# A nanobody interface on bacterial NIF3 1

The surface covered by this nanobody comprised two helical stretches of the bacterial protein NIF3 1 and the loops beside them. The binder's CDR2 lay along one helix and its CDR1 met the end of the other, while CDR1 and CDR3 both reached a loop bearing an aromatic side chain. All structures and outcomes described here were computed, so they represent a model's expectation of binding rather than any measurement.

Target sequence: MYKLNFFVPLEDKESVKEALFSIGVGRYEKYESCSFETLGAGQFKPIKDANPYIGKVNKLEKVQEYKVEMICSDELIKEAIKVLKESHPYEEVAYEVFKMEEF

Starting nanobody sequence: QVQLQESGGGLVQAGGSLRVSCAASGRLSGRYKPAWFRQAPGKEREFLAAMINILNLHYGDSVRGRFTISRDYAKNSVDLQLDGLRPEDTAVYYCAAFRGRDISDLESGIAYWGQGTQVTVSS

Residues were numbered sequentially along each chain, without an antibody numbering scheme. Every mutation was made in the binder, and each trial was built on and compared with the incumbent, the best design up to that point.

## Contacts across the three binding loops

Trial 1 changed R to M at position 101 in CDR3, and predicted binding was far weaker. The arginine had rested against target Y53, whereas the variant could not be placed reliably on the target. Methionine retains a long, flexible chain but lacks the charge, which suggested that a positive group was useful near this aromatic ring.

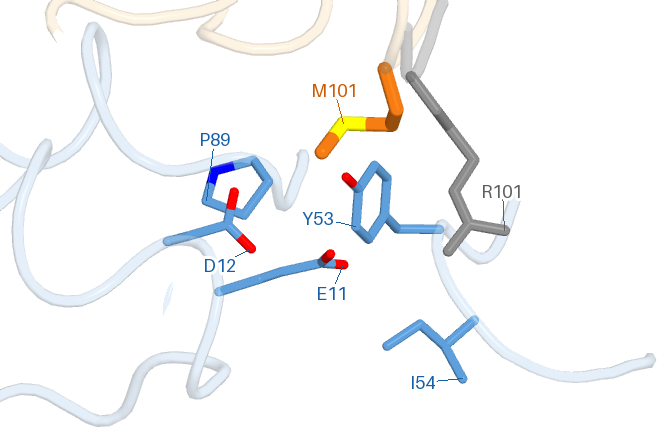
R to M at position 101, overlaid on the earlier pose near target E11, D12, Y53 and P89, with the old side chain gray, the new one orange and target residues blue. Dashes in these pictures mark polar contacts in a single prediction; a bond that most other predictions lack is treated as absent in the text.

Trial 2 combined K to R at position 33 in CDR1 with I to A at position 54 in CDR2, and ranked far lower. Binder K33 had made no consistent contact, while binder I54 had lain against target S15, E18 and A19. The variant's binding mode was uncertain. Lost hydrophobic bulk on the helix was a plausible cause, although the mutations were not tested apart.

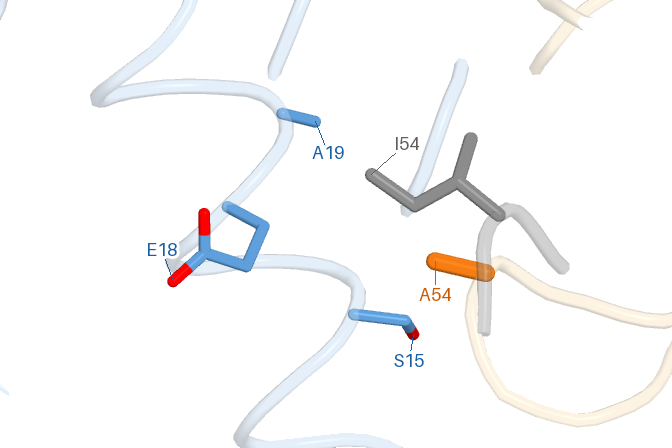
I to A at position 54, overlaid on the earlier pose beside target S15, E18 and A19.

In trial 3, R to W at position 27 and L to H at position 28, both in CDR1, gave a much worse ranking. Binder R27 had leaned on target K85 and E86, and L28 had only grazed E86. The mutations removed a possible repulsion between R27 and K85, yet no dependable complex emerged. Either ring may have been difficult to accommodate.

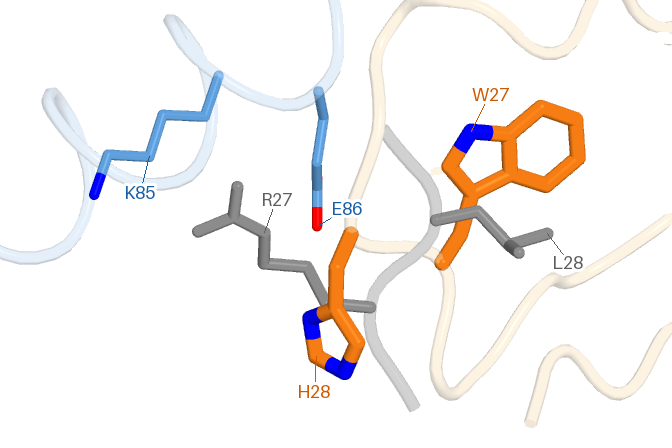
R to W at position 27 and L to H at position 28, with target K85 and E86.

Trial 4 paired R to Q at position 27 with N to K at position 53 in CDR2; predicted binding was again much weaker. The model no longer settled on an arrangement for the two chains. Glutamine gave up the charge beside target K85 and E86, while lysine lengthened a side chain that had touched target S15. Their separate effects were unresolved.

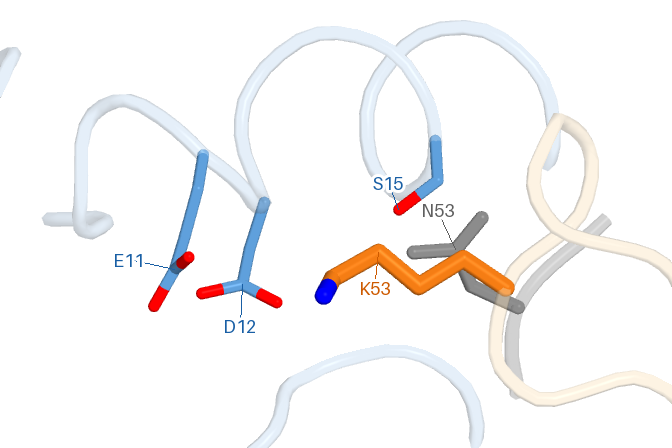
N to K at position 53, overlaid on the earlier pose near target E11, D12 and S15.

With G to A at position 30 in CDR1 and L to E at position 55 in CDR2, trial 5 ranked far below the incumbent. Binder G30 had formed backbone hydrogen bonds with target K85, E86 and H88, and L55 had contacted target E14 and S15. The variant lacked a trustworthy placement. A methyl group could have crowded the backbone pairing, or the new glutamate could have been repelled by E14.

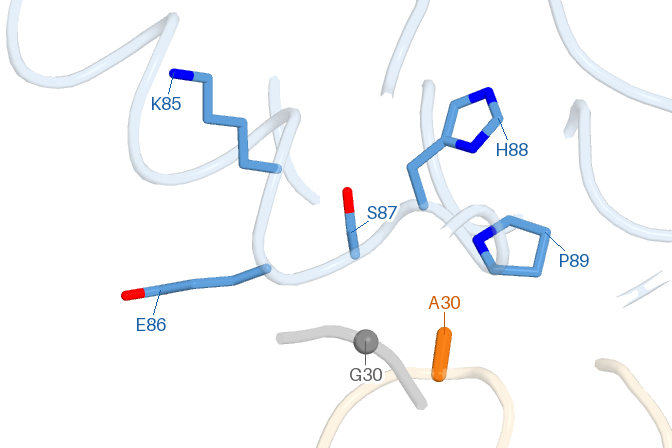
G to A at position 30, with the target segment from K85 to P89.

## The CDR2 helix contact and the target's tyrosine loop

Trial 6 changed only L to V at position 55, and ranked much worse. The leucine's contacts with target E14 and S15 gave way to an uncertain pose. Valine is also hydrophobic, but it is shorter and branches nearer the backbone, so it probably could not cover the same helical surface.

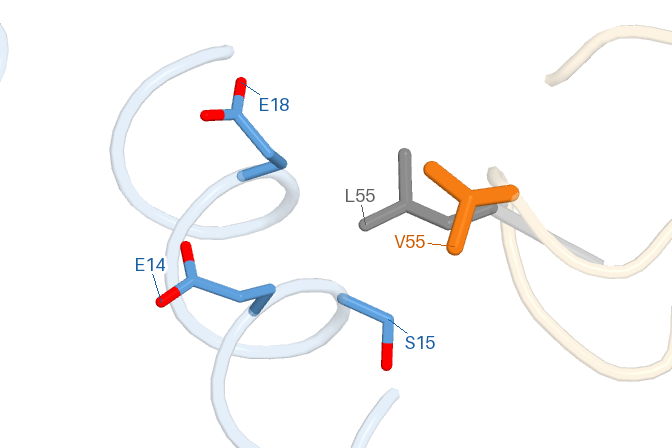
L to V at position 55, overlaid on the earlier pose beside target E14, S15 and E18.

For N to Y at position 53, trial 7 predicted far weaker binding. The asparagine had sat against target S15, and with tyrosine the complex was poorly defined. A large ring may not have fitted the space occupied by the compact amide.

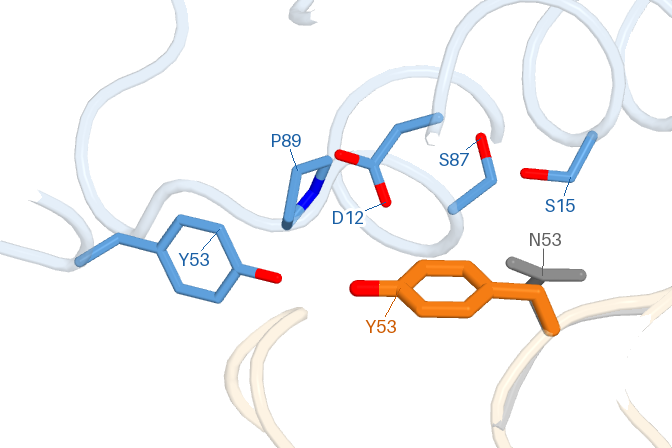
N to Y at position 53, overlaid on the earlier pose near target D12, S15, Y53 and P89.

Trial 8, R to K at position 101, ranked about level with the incumbent and was not carried forward. Lysine lay against target Y53 as arginine had. Together with the methionine result, this supported a preference for a long, positively charged side chain, perhaps because cations interact favorably with aromatic rings.

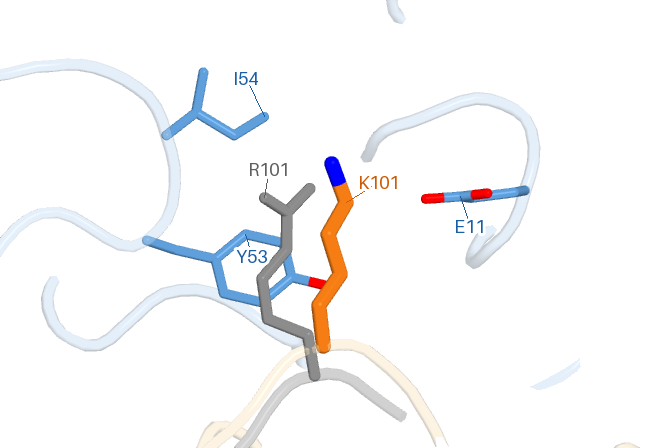
R to K at position 101, with target E11, Y53 and I54.

In trial 9, L to F at position 55 made predicted binding stronger, and the variant became the incumbent. Phenylalanine preserved the contacts with target E14 and S15 and also reached E18, although binder I54 lost touch with target A19. Glutamates have nonpolar carbons beneath their charged tips, and the broad ring probably covered these more fully than leucine had.

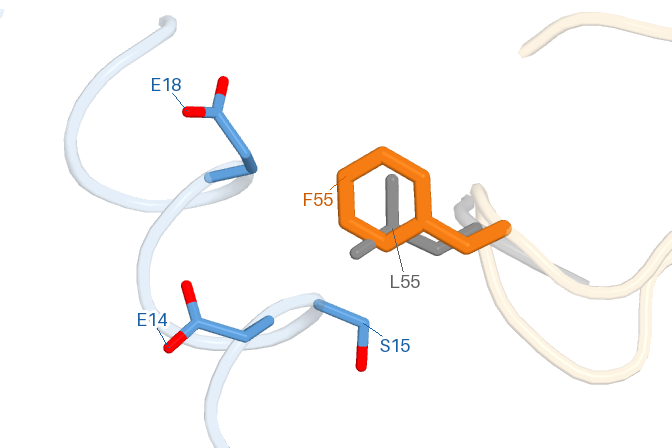
L to F at position 55, with target E14, S15 and E18.

Trial 10 introduced R to F at position 101 and ranked far lower. In the new incumbent, the arginine both touched target Y53 and hydrogen-bonded to its backbone. The phenylalanine variant had no reliable docking arrangement. Its ring offered neither a charge nor a hydrogen-bond donor, consistent with nonpolar contact being insufficient here.

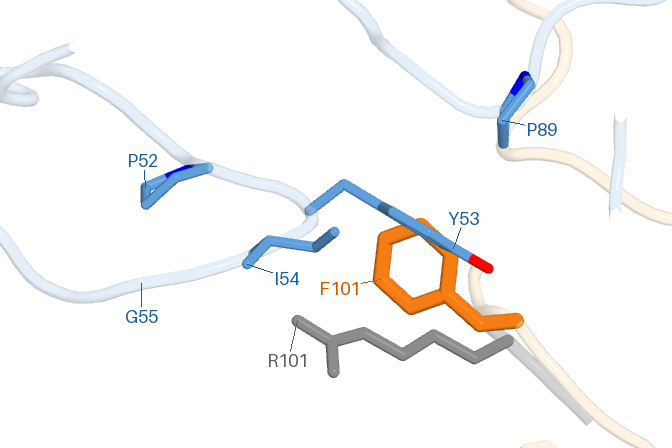
R to F at position 101, overlaid on the earlier pose near target P52, Y53, I54 and P89.

The mutation in trial 11, F to M at position 55, ranked worse, so phenylalanine stayed. Methionine still met target E14 and E18 but no longer S15, while binder framework residue Y73 gained contact with target E86. Reach alone therefore seemed inadequate, since a narrow, flexible chain covered less of the helix than the ring.

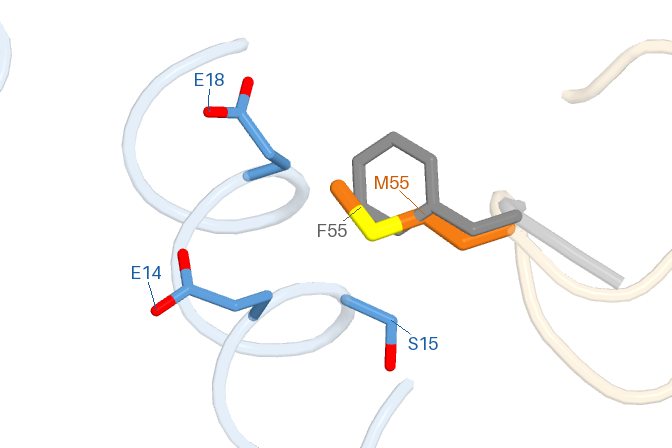
F to M at position 55, with target E14, S15 and E18.

## The CDR1 backbone contact and the surrounding loops

Trial 12 changed G to H at position 30, with much weaker predicted binding as the result. The glycine's backbone hydrogen bonds to target K85, E86 and H88 gave way to an ill-defined complex. Glycine allows close approach and unusual backbone angles, and histidine may have prevented either. Unlike trial 5, this isolated the sensitivity of position 30.

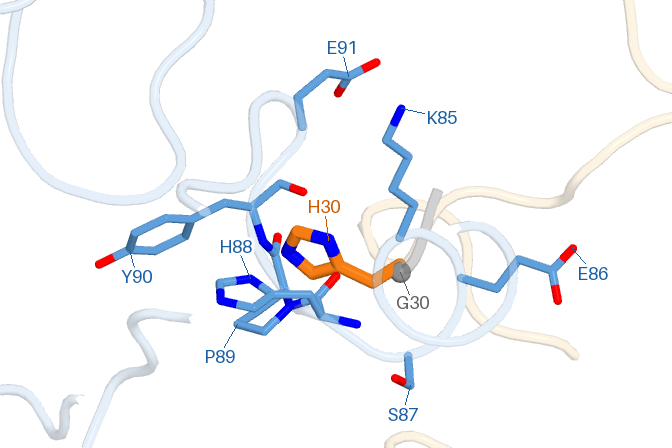
G to H at position 30, overlaid on the earlier pose beside the target segment from K85 to E91.

A to V at position 111 in CDR3, in trial 13, left the ranking essentially unchanged and was not retained. Neither side chain made a persistent contact with the target, which fitted the neutral result. Binder Y73 again picked up target E86, without an evident benefit.

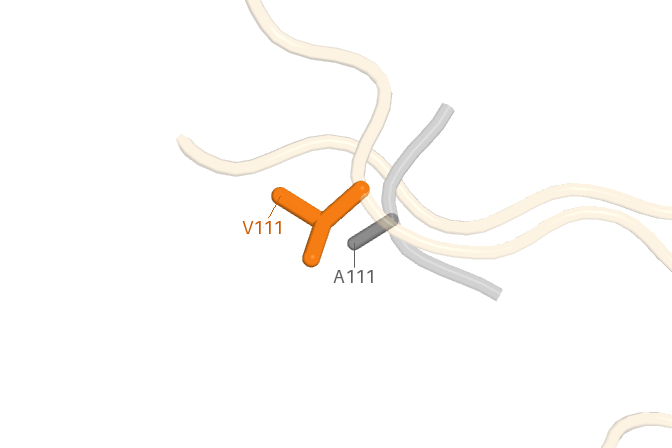
A to V at position 111, with no target residue near enough to be drawn.

In trial 14, N to S at position 53 ranked far worse. The asparagine had touched target S15, but serine left the binder's placement in doubt. Because both a smaller and a larger residue had fared poorly when tried alone, the site appeared to favor the particular length and hydrogen-bonding pattern of the amide.

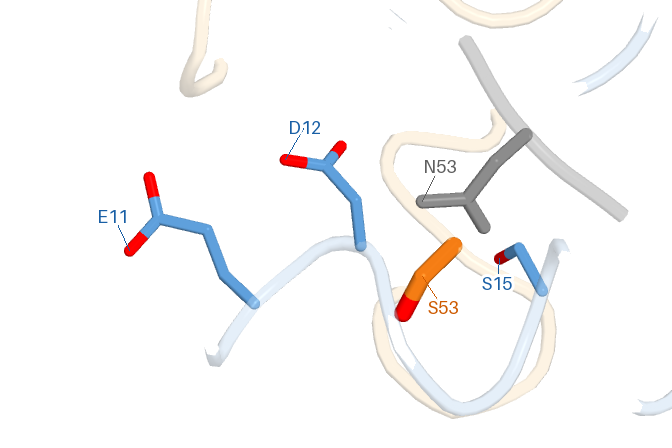
N to S at position 53, with target E11, D12 and S15.

Trial 15 joined F to A at position 55 with R to N at position 99 in CDR3, and predicted binding was far weaker. Binder F55 had covered target E14, S15 and E18, while R99 had formed a hydrogen bond with target N51 and a salt bridge with target E91. No convincing pose remained. Removing either the ring or the charge could have been responsible.

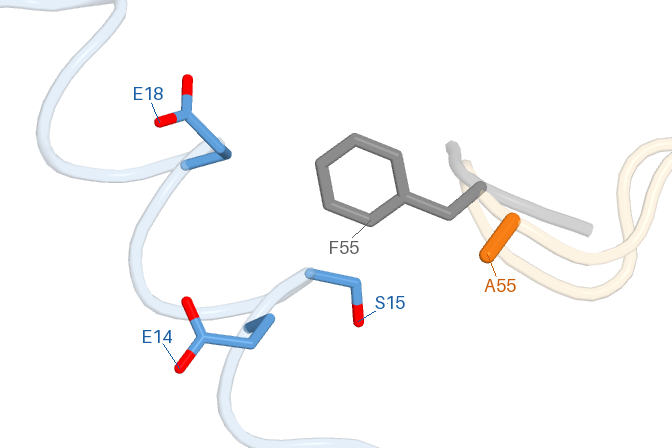
F to A at position 55, overlaid on the earlier pose beside target E14, S15 and E18.

Trial 16 combined R to S at position 31 in CDR1 with I to L at position 54; it ranked far higher and became the incumbent. Binder R31 had hydrogen-bonded to the backbone of target N51 and P52 and touched target Y53, whereas serine hydrogen-bonded to target E91. Leucine kept the isoleucine's contacts with target S15 and E18, regained A19 and added a hydrogen bond from its backbone to S15. Elsewhere, binder N53 gained a hydrogen bond to the backbone of target E11, and binder Y73 met target E86. The shorter serine and differently branched leucine may have let the loops seat more closely, but neither could be credited individually.

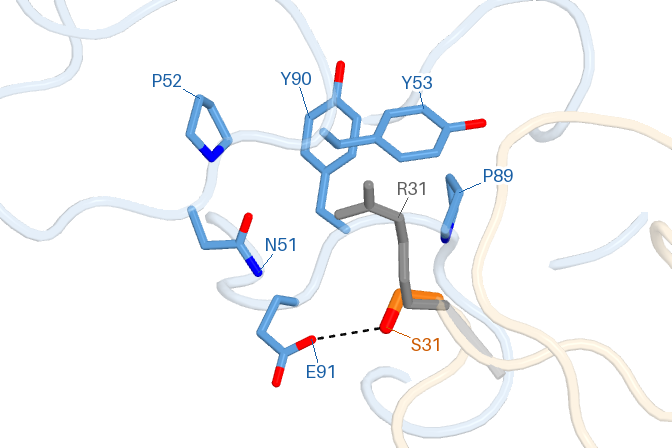
R to S at position 31, with target N51, P52, Y53 and E91.

Trial 17, G to M at position 100 in CDR3, ranked much lower. The glycine had merely brushed target Y53, so direct contacts did not explain why the variant's pose became unreliable. Methionine may have distorted the loop between binder R99 and R101.

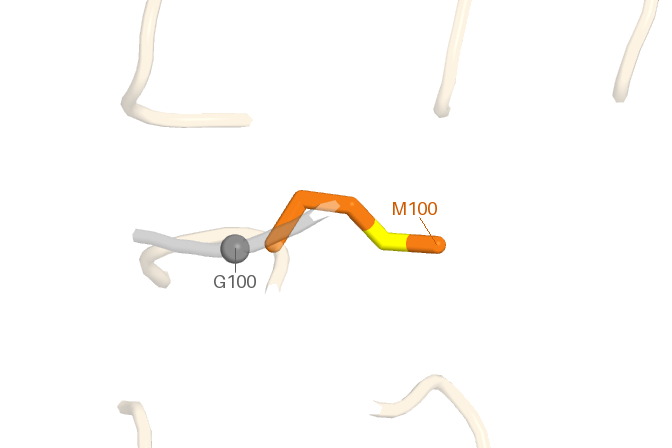
G to M at position 100, overlaid on the earlier pose, with no target residue near enough to be drawn.

## The interface as a whole

The best design was that of trial 16, which carried R to S at position 31, I to L at position 54 and L to F at position 55. It ranked far above the starting nanobody, and its interface was modelled with confidence.

Final nanobody sequence: QVQLQESGGGLVQAGGSLRVSCAASGRLSGSYKPAWFRQAPGKEREFLAAMINLFNLHYGDSVRGRFTISRDYAKNSVDLQLDGLRPEDTAVYYCAAFRGRDISDLESGIAYWGQGTQVTVSS

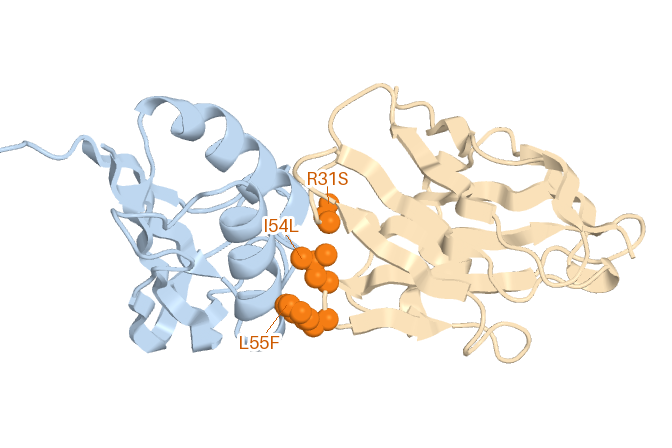
The final complex, with the target pale blue, the binder pale orange and the side chains that differ from the start shown as orange spheres.

Along the target helix spanning E11 to A19, the predictions favored a compact amide followed by substantial hydrophobic side chains. Binder N53 hydrogen-bonded to target E11 and D12, L54 covered S15, E18 and A19, and the ring of F55 spanned E14, S15 and E18. At the other helix, they favored glycine at binder position 30, whose backbone paired with target K85, E86 and H88. Binder R27 and Y73 also contacted this helix, although neither was varied alone.

At the target's loops, the predictions favored arginine or lysine at binder position 101 against target Y53, with glycine retained at position 100. Target E91 was met by a hydrogen bond from binder S31 and a salt bridge from R99, both varied only in combination with other mutations. The changes to avoid, on these predictions, were bulky replacements for either glycine, a nonpolar residue at position 101, serine or tyrosine at position 53, and a short or narrow side chain at position 55.